# Substitutions in a minibinder against bacterial single-stranded DNA-binding protein

The target is a bacterial single-stranded DNA-binding protein, which coats and protects exposed DNA during replication and repair. The site spans a face of β-strands, the neighbouring loops, and an acidic C-terminal tail dotted with hydrophobic residues. Our 91-residue minibinder meets it with two helices.

Target sequence: MNFNKVVLVGRVATDPEMRSTPAGQSVCTFRLATNRIWTEKDSGQKKEKTEYHNIVLWRRLAEIASQFLTKGSLVLIEGRLETKSWQDSSGNRRFRTEVVGQIMQLGPRAAGKTPPSPKEKEAPQEDIPIIEEKSEIEEKPEEEINIKDIPF

Starting binder: HHYLRREIRRTQRMIREVERKIRANRRDFKRLVARYQRAYEESDSPREKARIKNEFEAEGEGYKGAYKELANQLIELYFEEIDLKEELANQ

Here is the predicted structure of the unmutated complex.
């Protein structure tokens, strides 16, 4: 029995860059910051620690991220963990854990600056107010080569 | 820092090399598709058509695996480039 799922809500820490592989697949990479706040037992002081997550988005999610996210943007990412390893030029084994996104929900913009709007009578929706894309399909690196599309 | 700029250029060269390999893998797979599609269309037996399809799927998995490996390499290089550029900006 296996299960691999992670859900993160945080702020974009590096500007998303969308690229196209030579296969024509869109991919977008960036870092996502999440904060943990707690009270230290002995001192009673509040402590804060930021964790940075490596985000990989493919295809439609990549396109939306590059259009609507910038450094500082609030975003929800639901995906899976993948850990990659390699040897660097010094022979040291390196590891990187990445979140491969499956679902993304955009946070509300700071559009509350719309001045003459007498009110946003309804509070900003707790839903994603700008663009929402949900996908049941994992946004894996689609094989450039899609065997299932061949007519047999 | 000059060494950071050098390392960025080196990373970008590696990105282009991986991209070249992806293009080659795609080209070779398209040739495979054309060959198997022709054989499938020329067959008049359902048993033979099924055999041709199974052989195509088996051989095609190699190209699928190669693309996945190359795409993963490309993503790792993208993150390496991000790291180097962030370090340069902090100099």
């Amino acid at each position: 029995m296996n299960f691999n799922k992670v859900v993160l809500v945080g702020r974009v820490a590096t500007d998303p860059e969308m690229r196209s592989t030579p296969a024509g697949q869109s991919v977008c990479t960036f870092r996502l910051a999440t904060n943990r706040i707690w009270t230290e037992k002995d001192s009673g002081q509040k402590k804060e620690k930021t964790e940075y997550h490596n985000i990989v988005l493919w295809r439609r999610l990549a396109e939306i991220a590059s259009q609507f996210l910038t450094k500082g943007s609030l975003v929800l990412i639901e995906g899976r963990l993948e850990t990659k390893s390699w040897q660097d030029s010094s022979g040291n084994r390196r590891f990187r854990t990445e979140v491969v996104g499956q679902i993304m929900q955009l946070g509300p913009r700071a559009a509350g600056k719309t001045p003459p709007s007498p009110k946003e009578k309804e509070a900003p929706q707790e839903d994603i107010p700008i663009i929402e894309e949900k996908s049941e399909i994992e946004e894996k690196p689609e094989e450039e080569i899609n065997i299932k599309d061949i007519p047999f | 820092h000059h060494y950071l700029r050098r390392e960025i250029r080196r990373t970008q060269r590696m990105i282009r090399e991986v991209e070249r390999k992806i293009r080659a893998n795609r080209r070779d797979f398209k040739r495979l598709v054309a060959r198997y599609q022709r054989a499938y269309e020329e067959s008049d037996s359902p048993r033979e058509k099924a055999r041709i399809k199974n052989e195509f799927e088996a051989e095609g998995e190699g190209y699928k695996g190669a693309y996945k490996e190359l795409a993963n390499q490309l993503i790792e290089l993208y993150f390496e480039e991000i790291d180097l550029k962030e370090e340069l900006a902090n100099q």

Binding has not been measured; all structures and outcomes here are computed predictions. Each variant is compared with its parent, the best design up to that point.

## 1. Valine in place of Tyr40, leucine in place of Phe79

Against the parent, this pair of substitutions likely loses on binding. On helix 1, binder Tyr40 rests against target Phe152, whereas valine only grazes target Ile147. On helix 2, binder Phe79 lies across target strand residues Thr29, Asn54, Val56, Arg96 and Glu98, and leucine no longer reaches Asn54 or Val56. The binder also shifts on the target. Smaller side chains may fill the interface less well, but we cannot divide the blame between them.

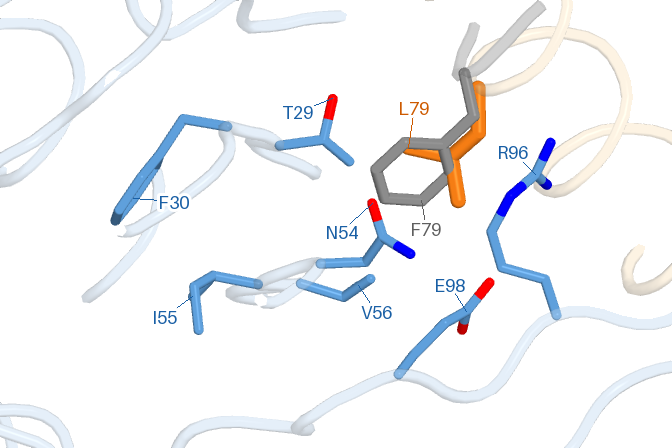
Leucine in place of binder Phe79, with the old side chain gray, the new one orange, and target residues including Thr29, Asn54 and Val56 blue. Only one of the repeated predictions is pictured each time, with dashes for its possible hydrogen bonds; the text goes by what most predictions agree on, which may be fewer bonds.

## 2. Phenylalanine in place of Lys53

With phenylalanine in place of Lys53, predicted binding is about equivalent to the parent's. The lysine, on binder helix 2, touches target Phe152, but the new ring finds no lasting partner. The binder moves, and its Tyr40 and Phe56 also let go of Phe152, which suggests that these contacts with the tip of the tail are dispensable.

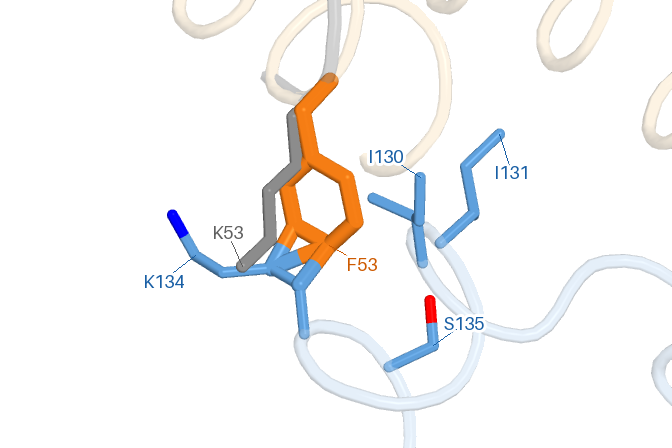
Phenylalanine in place of binder Lys53, with the old binder laid onto the new pose and target Ile130, Ile131, Lys134 and Ser135 drawn.

## 3. Glycine in place of Phe79

If you put glycine in place of Phe79, predicted binding drops sharply. The binder can no longer be placed reliably, so there are no new contacts to read. Glycine removes the ring that covers the target strands around Thr29 and Val56, and it also favors a helix poorly. Either effect could contribute.

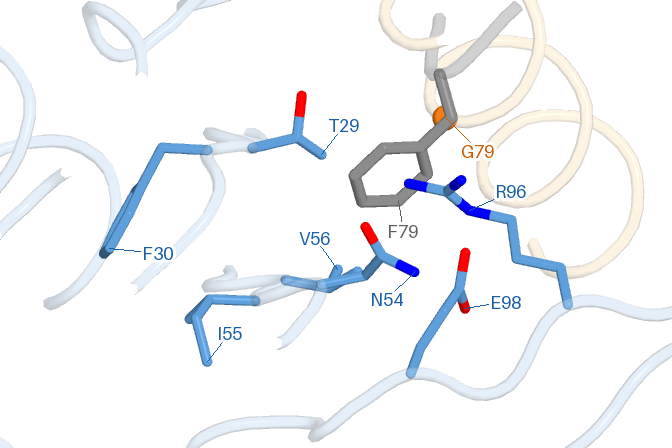
Glycine in place of binder Phe79, with target residues including Thr29, Asn54, Val56 and Arg96.

## 4. Glutamine in place of Lys68

Here the binder carries glutamine in place of Lys68, and it roughly matches the parent in modelled binding. The helix 2 lysine forms a salt bridge with target Glu143, while neutral glutamine makes no persistent contact. The bridge from binder Asp83 to target Arg96 goes too. Exposed ion pairs compete with water, which may explain why their loss costs so little.

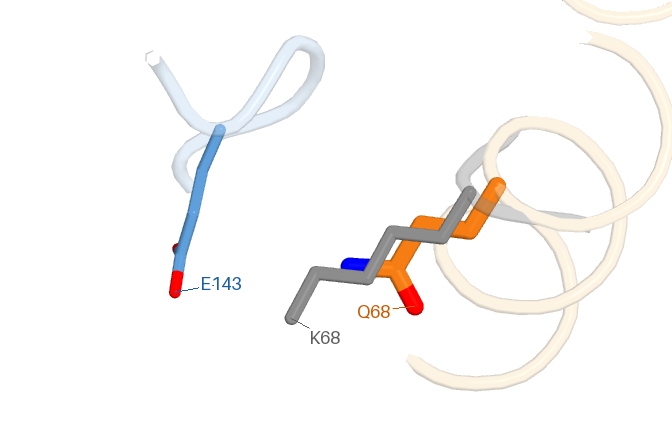
Glutamine in place of binder Lys68, with target Glu143.

## 5. Tryptophan in place of Tyr78

Against the parent, tryptophan in place of Tyr78 likely ties on binding. The tyrosine, on helix 2, leans on target Arg19 and Thr29. The larger indole keeps Arg19 and trades Thr29 for Thr21 and Val27. As the pose adjusts, helix 1 picks up target Asp88 and Ser89, while binder Ile75 leaves target Val56. There seems to be room for either aromatic ring, with no reward for extra bulk.

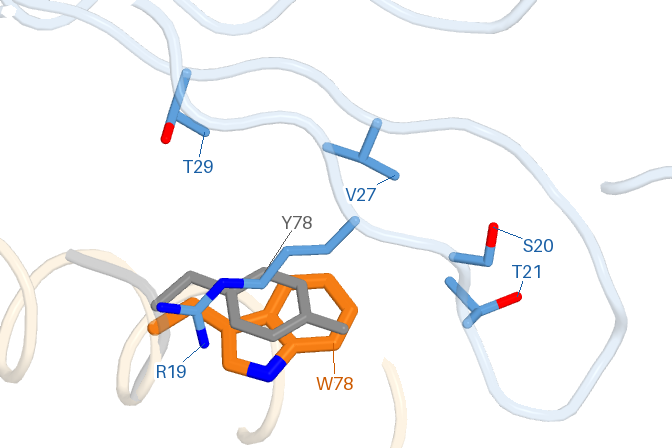
Tryptophan in place of binder Tyr78, with target residues including Arg19, Thr21, Val27 and Thr29.

## 6. Lysine in place of Ile75

With lysine in place of Ile75, the prediction is far worse than for the parent. This helix 2 isoleucine nestles among target Val27, Thr29, Val56 and Trp58, a largely nonpolar patch on the strands. The lysine variant yields no trustworthy complex. Presumably the patch cannot repay the cost of stripping water from a charged amine.

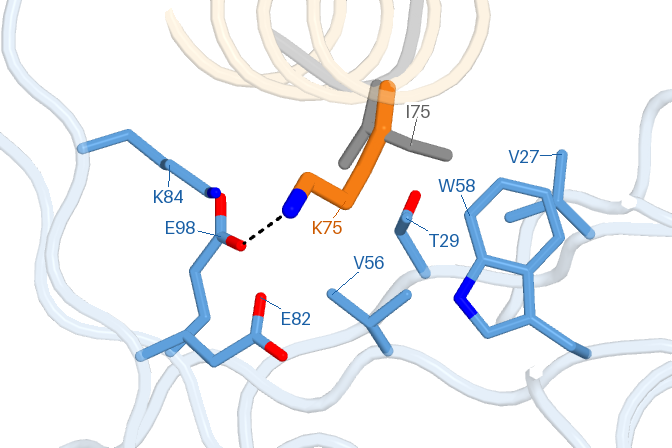
Lysine in place of binder Ile75, with target residues including Val27, Thr29, Val56 and Trp58.

## 7. Methionine in place of Phe29

If you put methionine in place of Phe29, expected binding stays about where it is. The ring on helix 1 contacts Ile145 and Ile147 in the target's tail, whereas methionine settles against target Glu144. The tail may be pliable enough to accommodate the exchange.

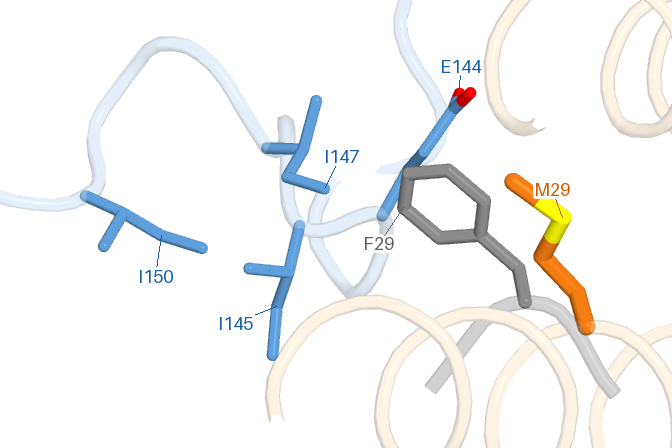
Methionine in place of binder Phe29, with target Glu144, Ile145, Ile147 and Ile150.

## 8. Isoleucine in place of Lys53

This variant, with isoleucine in place of Lys53, is predicted to bind about as well as the parent. Where the lysine meets target Phe152, isoleucine meets target Ile147. In the altered pose, binder Tyr36 also reaches Ile147, while binder Tyr40 and Phe56 release Phe152. As with phenylalanine at this position, the tail contacts are reshuffled with no apparent gain.

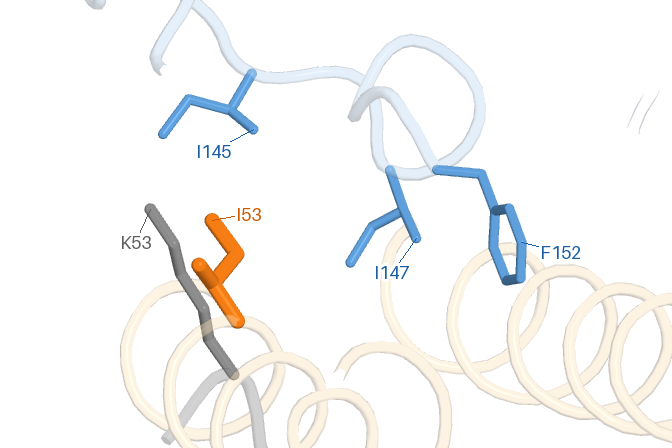
Isoleucine in place of binder Lys53, with target Ile145, Ile147 and Phe152.

## 9. Aspartate in place of both Lys64 and Phe79

Against the parent, these aspartates on helix 2 likely lose heavily on binding. Binder Lys64 only brushes target Glu143, whereas Phe79 is well seated on the strands, and the variant has no dependable placement. Asp64 might repel the acidic tail, and Asp79 would put a short, charged group near target Val56 and Glu98. This variant cannot separate those effects.

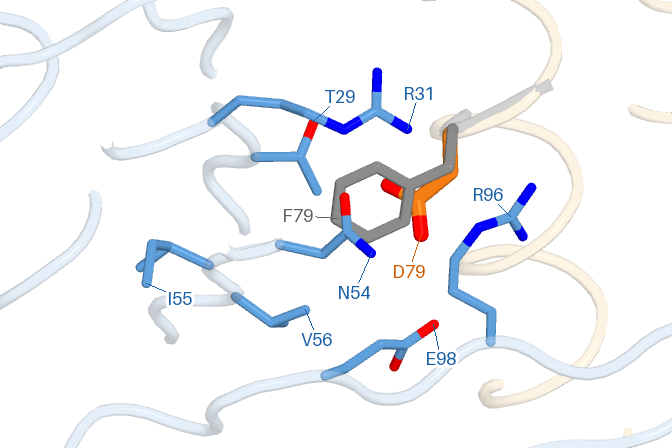
Aspartate in place of binder Phe79, laid onto the parent's pose, with target residues including Thr29, Val56, Arg96 and Glu98.

## 10. Asparagine in place of Phe79

With asparagine in place of Phe79, computed binding is far worse than the parent's. No convincing arrangement replaces the ring's contacts around target Thr29, Asn54 and Val56. Asparagine is neutral, so charge is not needed to upset this position. Taken with glycine, it points to lost nonpolar bulk.

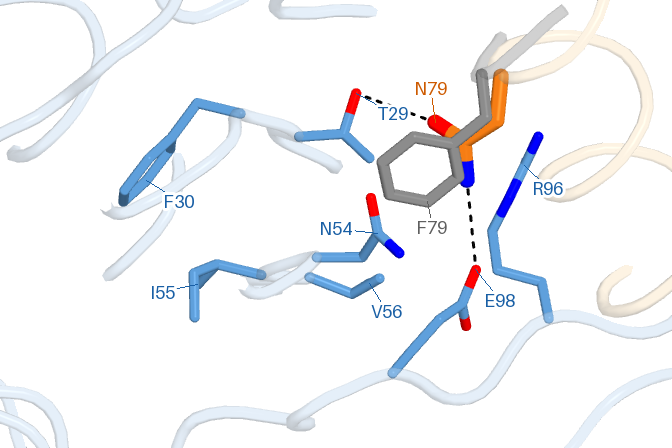
Asparagine in place of binder Phe79, with target residues including Thr29, Asn54, Val56 and Arg96.

## 11. Proline in place of Glu61

If you put proline in place of Glu61, predicted binding holds about steady. The glutamate on helix 2 hardly reaches target Ile147, while proline's nonpolar ring sits against it. Proline usually strains a helix, and the contacts do not establish why it is tolerated here.

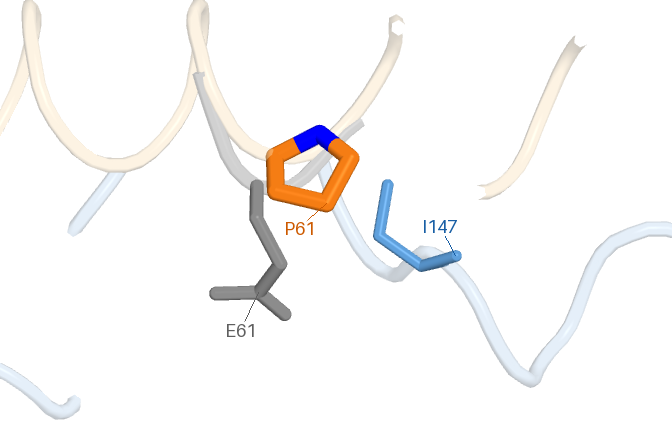
Proline in place of binder Glu61, with target Ile147.

## 12. Tyrosine in place of Arg23, glycine in place of Phe29

Carrying both substitutions on helix 1, the binder roughly equals the parent in predicted binding. Binder Arg23 lies against target Pro22, which tyrosine merely skims. Glycine gives up the contacts of Phe29 with target Ile145 and Ile147. Together with the methionine variant, this suggests that the ring at binder position 29 adds little. The starting design remains the parent.

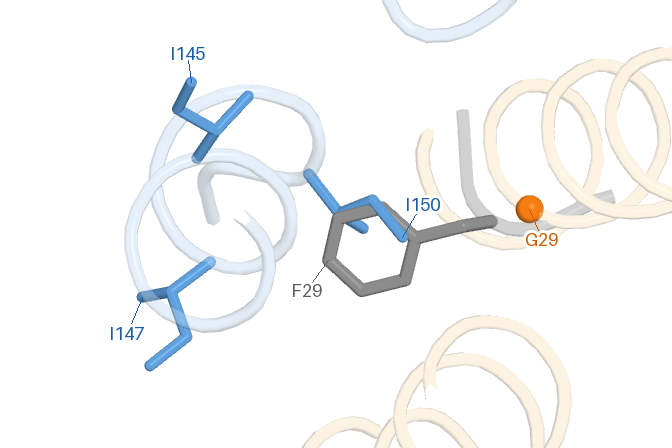
Glycine in place of binder Phe29, with target Ile145, Ile147 and Ile150.

## 13. Aspartate in place of Asn72

Against the parent, aspartate in place of Asn72 likely comes out even on binding. The helix 2 asparagine touches target Lys84. Aspartate keeps that contact and forms salt bridges with Lys84 and target Lys140. The charges are complementary, but their attraction may only cover the cost of partly dehydrating them.

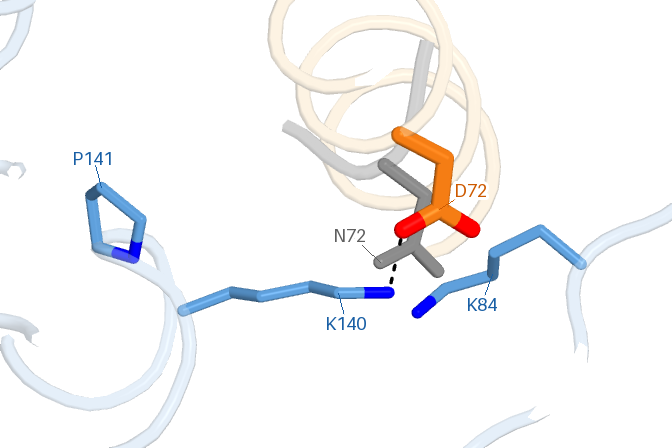
Aspartate in place of binder Asn72, with target Lys84, Lys140 and Pro141.

## 14. Glutamate in place of Met14, asparagine in place of Glu69

With this pair, predicted binding is far better than the parent's. Binder position 14, on helix 1, has no stable target contact before or after. On helix 2, Glu69 also lacks a partner, but Asn69 lies against target Trp86 and hydrogen bonds to the backbone of target Gln87.

One turn along, binder Asn72 now touches Trp86, hydrogen bonds to the backbone of target Ser85, and bonds through its own backbone to target Arg96. Some contacts lapse, including that of binder Ile75 with target Val56.

An amide can both donate and accept hydrogen bonds, which suits the exposed backbone of a strand. That is a plausible source of the gain, but neither substitution is tested alone, so the credit stays with the pair. Both are carried forward in the new parent.

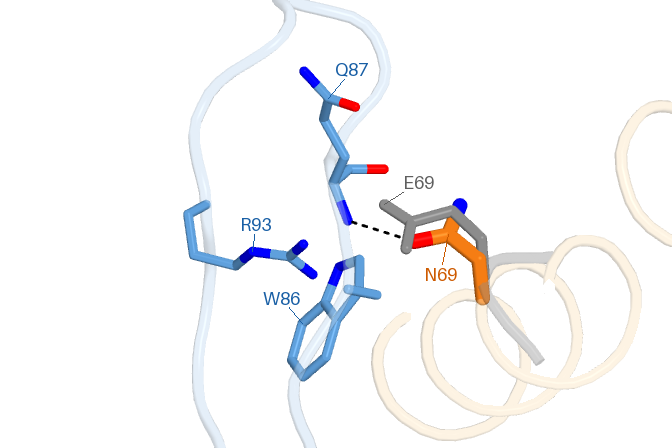
Asparagine in place of binder Glu69, with the old binder laid onto the new pose and target Trp86, Gln87 and Arg93 drawn.

## 15. Aspartate in place of Phe79

If you put aspartate in place of Phe79 in the new parent, modelled binding falls steeply. The ring here covers target Thr29, Asn54, Val56 and Arg96, and without it the binder's position becomes uncertain. In this background the aspartate is enough by itself to do the damage. Nearby Arg96 apparently cannot compensate for the lost nonpolar surface.

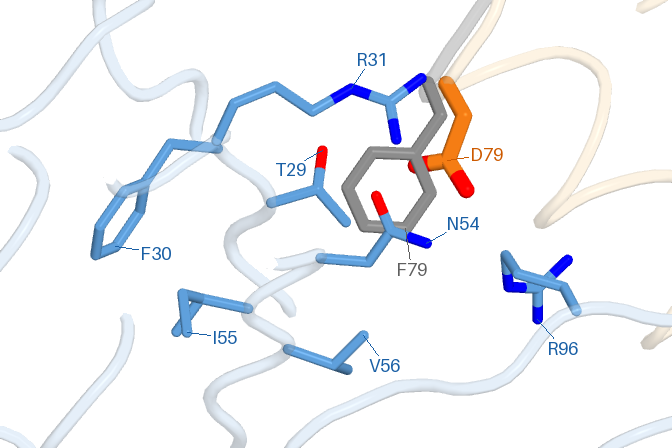
Aspartate in place of binder Phe79, laid onto the parent's pose, with target residues including Thr29, Arg31, Val56 and Arg96.

## 16. Leucine in place of Tyr67, glutamate in place of Phe79

The binder carrying these helix 2 substitutions is expected to bind far less well than the parent. Binder Tyr67 contacts target Glu144 and Ile145 while Phe79 covers the strands, but the variant gives no credible docked structure. The result fits the other polar replacements of Phe79, although leucine may share the responsibility.

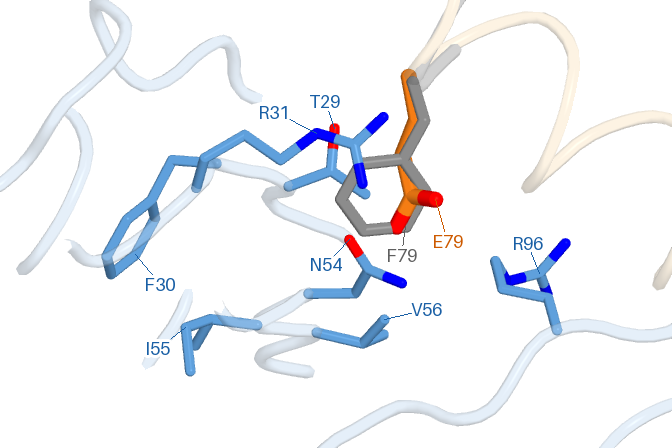
Glutamate in place of binder Phe79, laid onto the parent's pose, with target residues including Thr29, Asn54, Val56 and Arg96.

## 17. Asparagine in place of Glu86

Against the parent, asparagine in place of Glu86 likely wins on binding. Near the end of helix 2, the glutamate touches target Thr14 and forms a salt bridge with target Lys71. Asparagine keeps Thr14 and hydrogen bonds to Lys71 instead, while binder Arg26 loses a hydrogen bond to the backbone of target Pro22.

The contacts alone do not explain the gain. A shorter, neutral side chain may simply be cheaper to dehydrate against these loops. The substitution is kept.

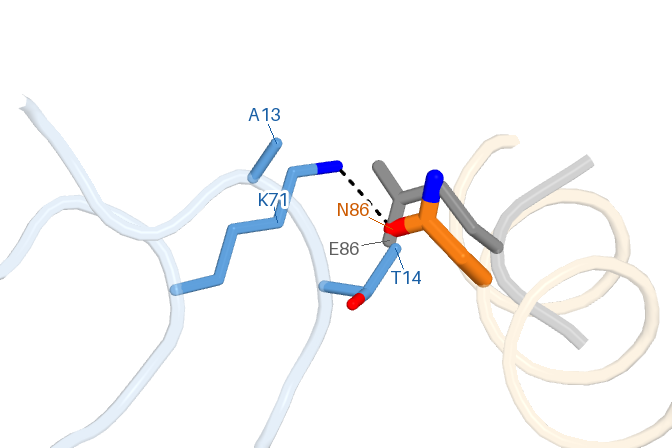
Asparagine in place of binder Glu86, with target Ala13, Thr14 and Lys71.

## The final design and what the target wants

The best design is variant 17, with glutamate in place of Met14 and asparagine in place of both Glu69 and Glu86. It is predicted to bind far better than the start, and its interface is modelled with confidence.

Final binder: HHYLRREIRRTQREIREVERKIRANRRDFKRLVARYQRAYEESDSPREKARIKNEFEAEGEGYKGAYKNLANQLIELYFEEIDLKNELANQ

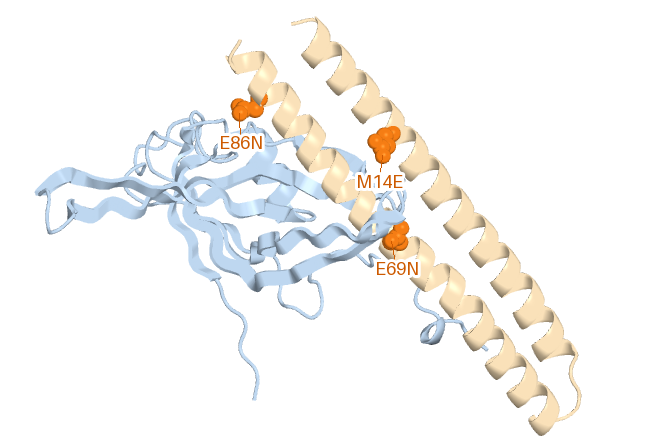
The whole final complex, with the target pale blue, the binder pale orange, and side chains that differ from the start as orange spheres.

Above all, the predictions favor nonpolar side chains where helix 2 crosses the target's strands. Keep binder Phe79, which in the final model contacts target Thr29, Phe30, Arg31, Asn54, Val56 and Arg96. Keep binder Ile75 too, now against Arg96. Beside them, position 78 accepts tyrosine or tryptophan.

Around that core, the predictions favor neutral hydrogen-bonding side chains. Binder Asn69, tested only alongside Glu14, joins Asn72 along target Ser85 to Gln87, and binder Asn86 meets target Thr14 and Lys71. Binder Glu76, Glu81 and Asp83 pair with target arginines, though no variant changes them.

The contacts with the tail look more forgiving, since the substitutions at binder positions 29, 53, 61 and 68 leave predicted binding about the same. Extra salt bridges at position 72 likewise bring no computed gain. What the predictions argue against most strongly is lysine at binder position 75, and glycine or a polar or acidic side chain at position 79.